Designing a minibinder against a hemerythrin-like protein

A phenylalanine sits among the small and polar residues of a mostly helical site on our target, a hemerythrin-like domain-containing protein from unclassified Roseateles. The sequence shown may be just one domain of it.

Target sequence: MQNASLSALSILTEDHLAFRRLFARFEQQRAAGADAAARLQLARELCRRLIVHAVVEEELFYPAAFDALEDERVITNAANDHRELHALILQIEGMDARDRELDARMTALARRVAEHVQQEEGPLFTRLAFTSLDMEDLGQRIVARRKELMGEPGLLDQRPPTLSRPAGHRLQLKKR

Starting binder, 71 residues: DEVLEFIREILKGLGLSEDDINEVIKRLKSGESFDDVIDYVKSKIDPSVSEKNKEKFMHVLKLQIRRYLSQ

That phenylalanine is target F125. The binder faces the site mainly with helix 4 (including positions 52 to 67), helped by helix 1 (including 6 to 13). All structures and outcomes here are computed, with predictions standing in for experiments. Every edit is to the binder, and each variant is compared with the parent sequence, the best design so far.

Binder E55 hydrogen-bonds to target S5 and lies near the like charge of E136. Binder K56 hydrogen-bonds to the backbone of target A129 and T131, and binder F57 rests against A129 and F130. What does E55D/K56E/F57D do?

Result: The modelled interaction gets much weaker, and the binder has no reliable placement. Acidic groups probably suit neither backbone carbonyls nor a nonpolar patch, though the edits cannot be judged separately.

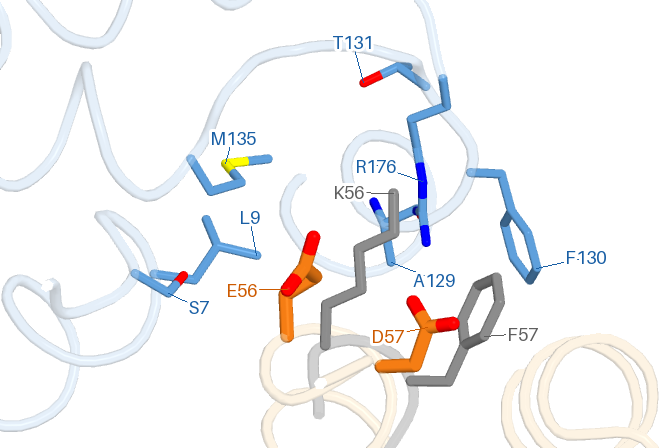
K56E and F57D near target A129, F130 and T131, with old side chains gray, new ones orange and target residues blue. Only one of the repeated predictions is pictured each time, with dashes for its possible hydrogen bonds; a bond that most other predictions lack is treated as absent in the text.

Binder L63 lies against target E121 and F125, while binder R67 hydrogen-bonds to Q118 and touches G122. What happens with K56M/L63N/R67T, which also replaces the backbone-bonding lysine?

Result: Again the modelled interaction is far weaker, with no dependable pose. Methionine cannot make lysine's hydrogen bonds, asparagine is a polar partner for F125, and threonine is short. Any of these could contribute.

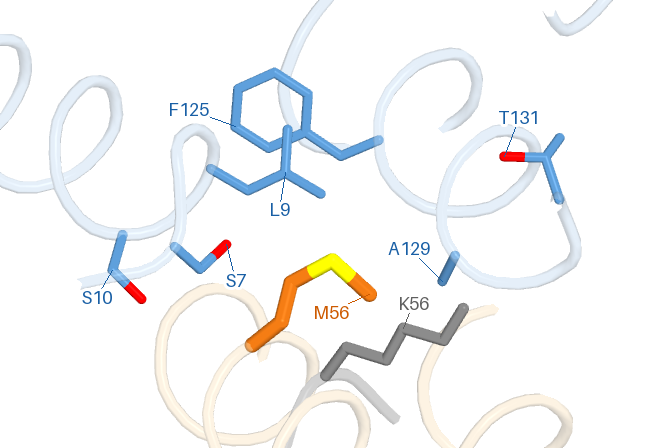
K56M beside target F125, A129 and T131.

How does R67N fare alone, replacing the arginine that reaches target Q118 and G122?

Result: It weakens the modelled interaction. N67 only grazes Q118, and binder V60 loses its contact with target T126. Asparagine is probably too short to span the gap.

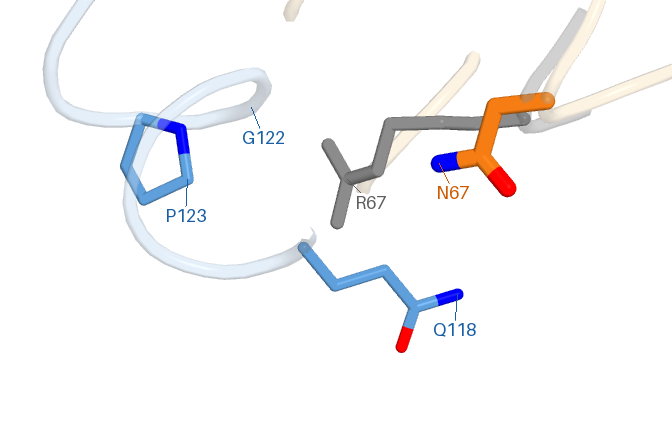
R67N with target Q118, G122 and P123.

Binder H59 sits against target L9, S10 and T13, hydrogen-bonding to T13 and the L9 backbone. Binder V60 contacts F125, T126 and A129. Binder Q64 hydrogen-bonds to T126 and the backbone of E121 and G122. What follows from H59F/V60A/Q64N?

Result: The modelled interaction becomes much weaker. F59 still meets L9 and S10 but makes no hydrogen bonds, A60 just brushes A129, and N64 keeps only its bond to T126. Lost polar contacts and lost packing are both plausible causes.

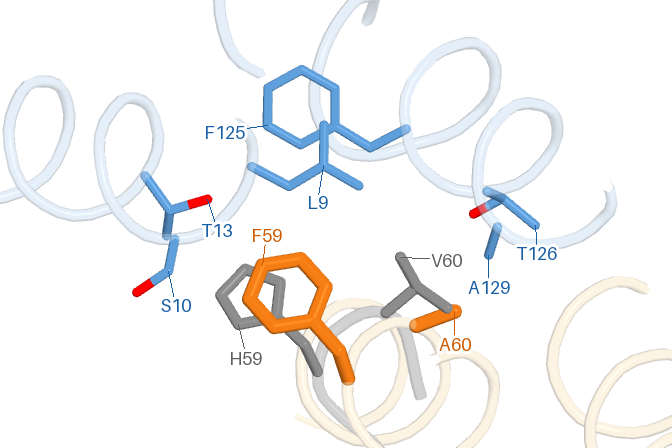
H59F and V60A among target L9, T13, F125 and A129.

Binder I10 rests on target T126. What is the effect of I10Y/H59I/R67W, which also changes the partners of target T13 and Q118?

Result: A large weakening of the modelled interaction follows, and the binder's position becomes uncertain. Isoleucine cannot supply histidine's hydrogen bonds, and the bulky rings may crowd the interface, but no single cause is isolated.

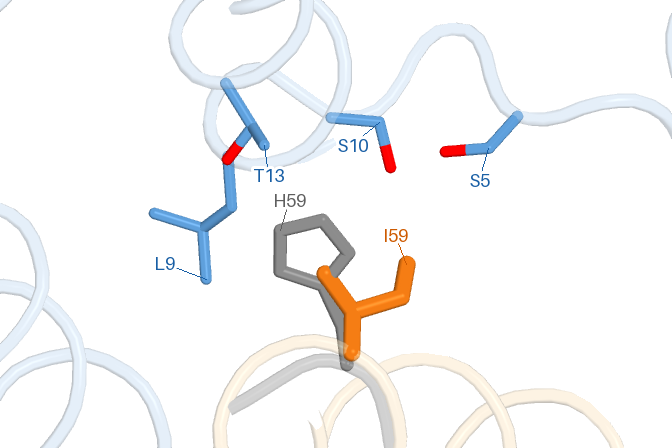
H59I near target L9, S10 and T13, with the variant overlaid on the parent's pose.

What does E55L do to the position that bonds to target S5 and lies close to E136?

Result: The modelled interaction is essentially unchanged, so the edit is not kept. L55 has no lasting target contact, and binder V60 loses T126. The S5 bond may be worth little, or its loss may be offset by relief of charge repulsion.

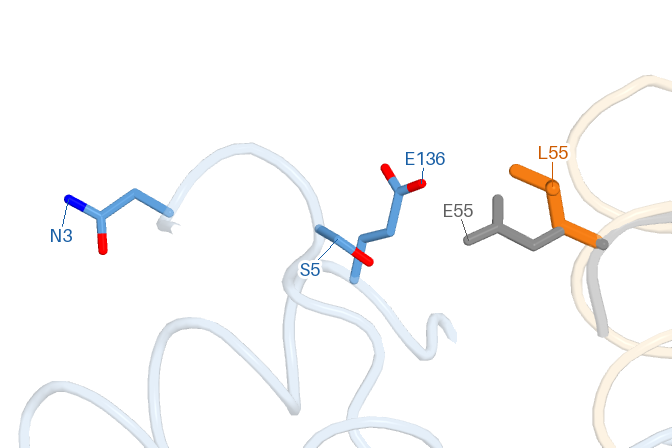
E55L near target N3, S5 and E136.

Binder G13 lies just within reach of target F130. How does G13P/E55D/K56Q fare, given that it also alters the partners of target S5, A129 and T131?

Result: The modelled interaction gets weaker, and the binder sits differently. P13 meets target T126, D55 makes no stable contact, and Q56 lies against S7 and M135. Proline may distort helix 1, or losing the lysine's backbone bonds may let the binder shift.

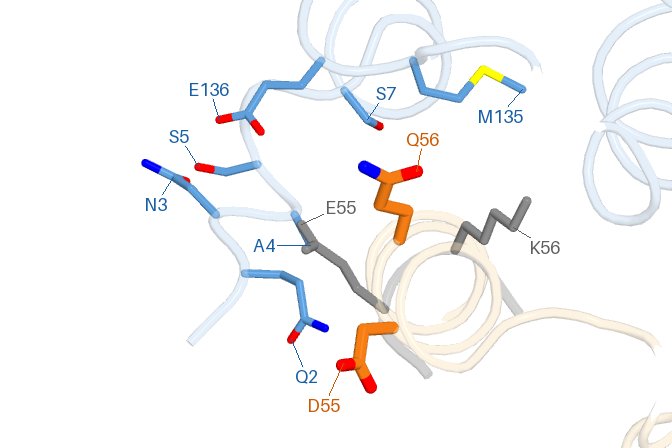
K56Q and E55D near target S5, S7, M135 and E136.

R67K keeps a positive charge where arginine touches target Q118 and G122. What is the outcome?

Result: This variant has a weaker modelled interaction. K67 hardly reaches Q118, although binder K52 gains a salt bridge to target D134. Charge alone seems insufficient, and arginine's broad, flat tip may fit this surface better than lysine's small one.

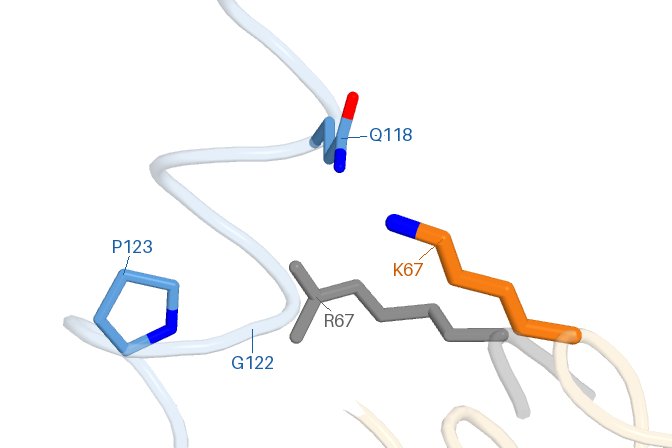
R67K beside target Q118 and G122.

Binder F6 covers target G122 and P123, and binder E9 skims F130. What happens with F6Y/E9D/E55D, which also shortens the partner of target S5?

Result: The modelled interaction weakens. Y6 lies on P123 and T126, D9 settles against F130, and D55 holds no contact. These contacts do not clearly explain the decline.

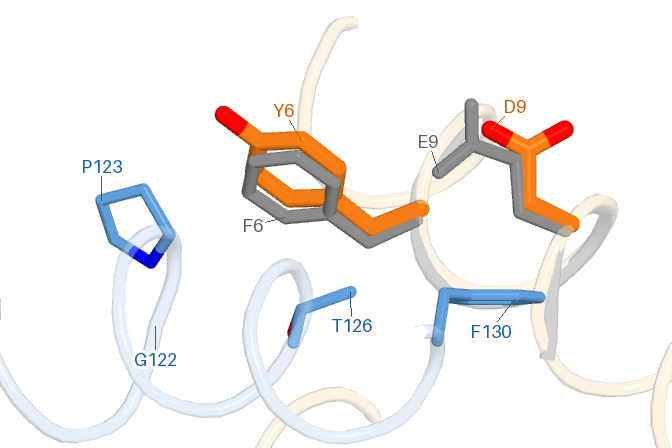
F6Y and E9D with target G122, P123, T126 and F130.

Binder Q64 touches target G122 and bonds to T126 and the E121 and G122 backbone. How does Q64H compare?

Result: The modelled interaction holds about level, and the parent sequence stays. H64 keeps the G122 contact and the T126 bond, while binder V60 loses A129. The backbone bonds disappear, which suggests they are dispensable.

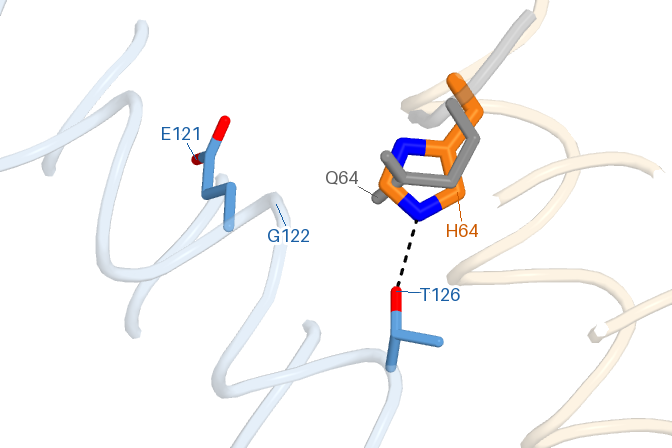
Q64H with target E121, G122 and T126.

Binder V60 nestles against target F125, T126 and A129. What does the larger side chain of V60L do?

Result: It makes the modelled interaction much weaker. L60 contacts target L9, F125 and A129, but not T126. Binder I10 also loses T126, and binder K56 and H59 lose their bonds to the T131 and L9 backbone. The extra bulk probably pushes these neighbors away from their partners.

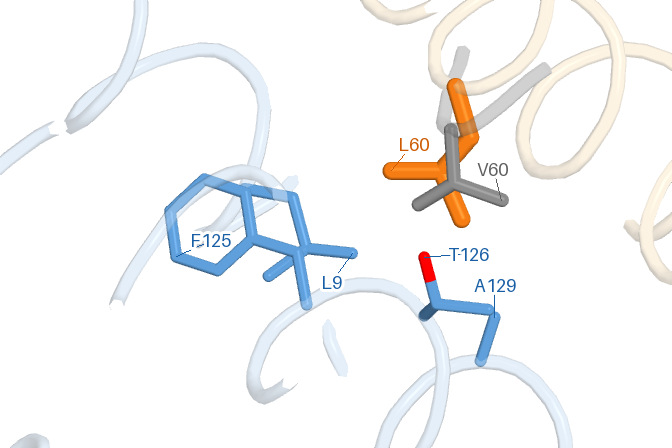
V60L among target L9, F125, T126 and A129.

What does E55D do alone, shortening the side chain that bonds to target S5?

Result: There is no appreciable change in the modelled interaction, and the edit is dropped. D55 makes no persistent contact. The earlier losses in variants containing E55D therefore probably stem from their other edits.

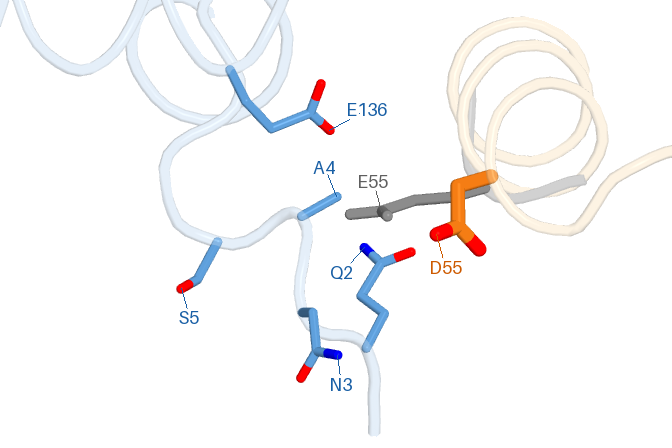
E55D near target S5 and E136.

And what about Q64N alone, at the position facing target E121, G122 and T126?

Result: The modelled interaction gets stronger, and this variant becomes the parent sequence. N64 retains just the hydrogen bond to T126, so the contacts do not explain the gain. A shorter amide may simply fit more comfortably between the helices.

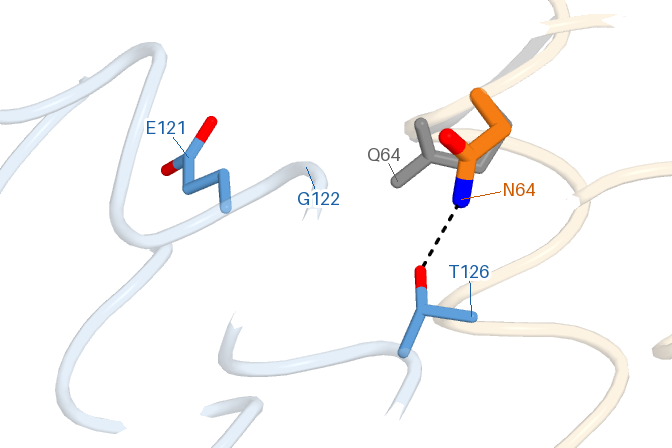
Q64N beside target E121, G122 and T126.

In the new parent sequence, binder V60 still contacts target F125, T126 and A129. What does V60A do?

Result: The modelled interaction is far weaker. A60 barely reaches T126 and A129, binder E9 loses the F130 contact it has in this parent, and binder K56 picks up M135. Alanine likely leaves a gap where leucine overfills, and this could account for much of the loss with H59F/V60A/Q64N.

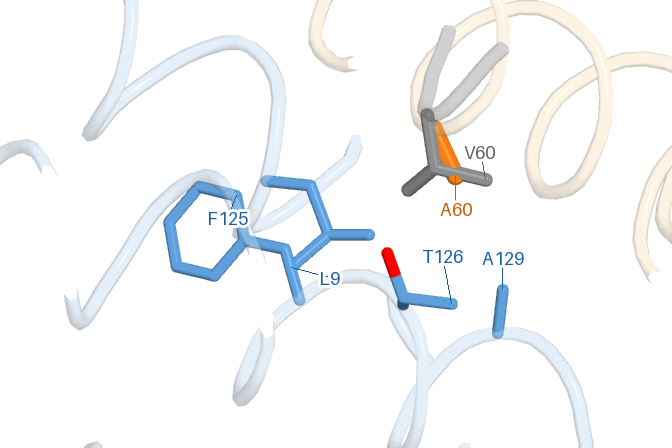
V60A with target F125, T126 and A129.

Binder F6 now rests on target P123 and T126, binder R67 rests on G122, and binder N53 has no regular contact. What comes of F6L/N53K/R67Y?

Result: A stronger modelled interaction emerges, and all three edits are kept. L6 spans G122, P123 and T126, Y67 lies against Q118, and K53 stays clear of the target. Binder K52 gains a salt bridge to target E136, while binder V60 loses A129 and N64 loses its T126 bond. Better packing or charge pairing may help, but no edit can be credited alone.

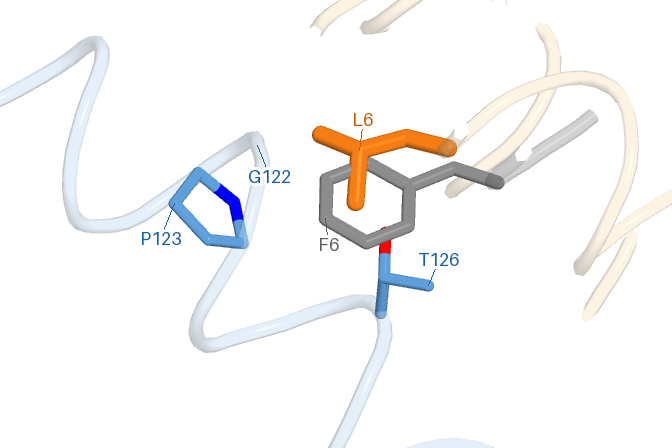
F6L against target G122, P123 and T126.

This variant is the overall best, carrying F6L/N53K/Q64N/R67Y. Its modelled interaction is far stronger than the starting binder's, and its interface is predicted with confidence.

Final binder: DEVLELIREILKGLGLSEDDINEVIKRLKSGESFDDVIDYVKSKIDPSVSEKKKEKFMHVLKLNIRYYLSQ

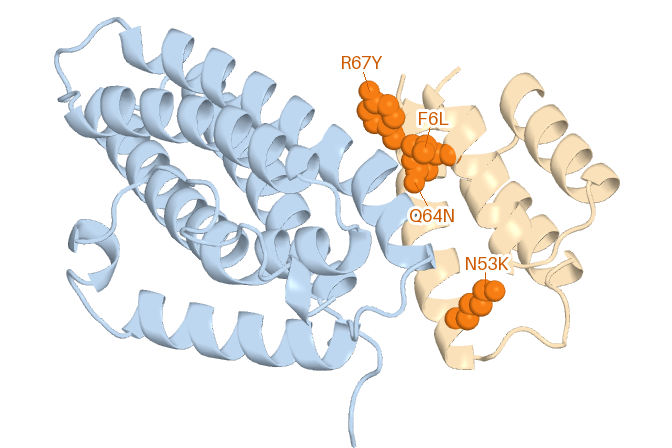
The final complex, with the target pale blue, the binder pale orange and side chains changed from the start as orange spheres.

The predictions favor a closely fitted nonpolar center against target F125 and T126. Valine at binder position 60 is the clearest preference, since both alanine and leucine cost a great deal. Around it, the best design keeps binder L63 on target E121 and F125, F57 on A129 and F130, and L6 and I10 along the G122 to T126 stretch. Binder K56 and H59 supply hydrogen bonds near target A129, T131, L9 and T13. Every variant replacing either fares worse in the predictions, though always alongside other edits.

Toward the edges, the predictions favor a compact asparagine at binder position 64 and a long, broad side chain at 67 facing target Q118, either arginine or, with its companion edits, tyrosine. Binder K52 pairs with target E136, and position 55 tolerates both replacements tried. They argue against resizing V60, placing asparagine or lysine at 67, and making binder positions 56 and 57 acidic together.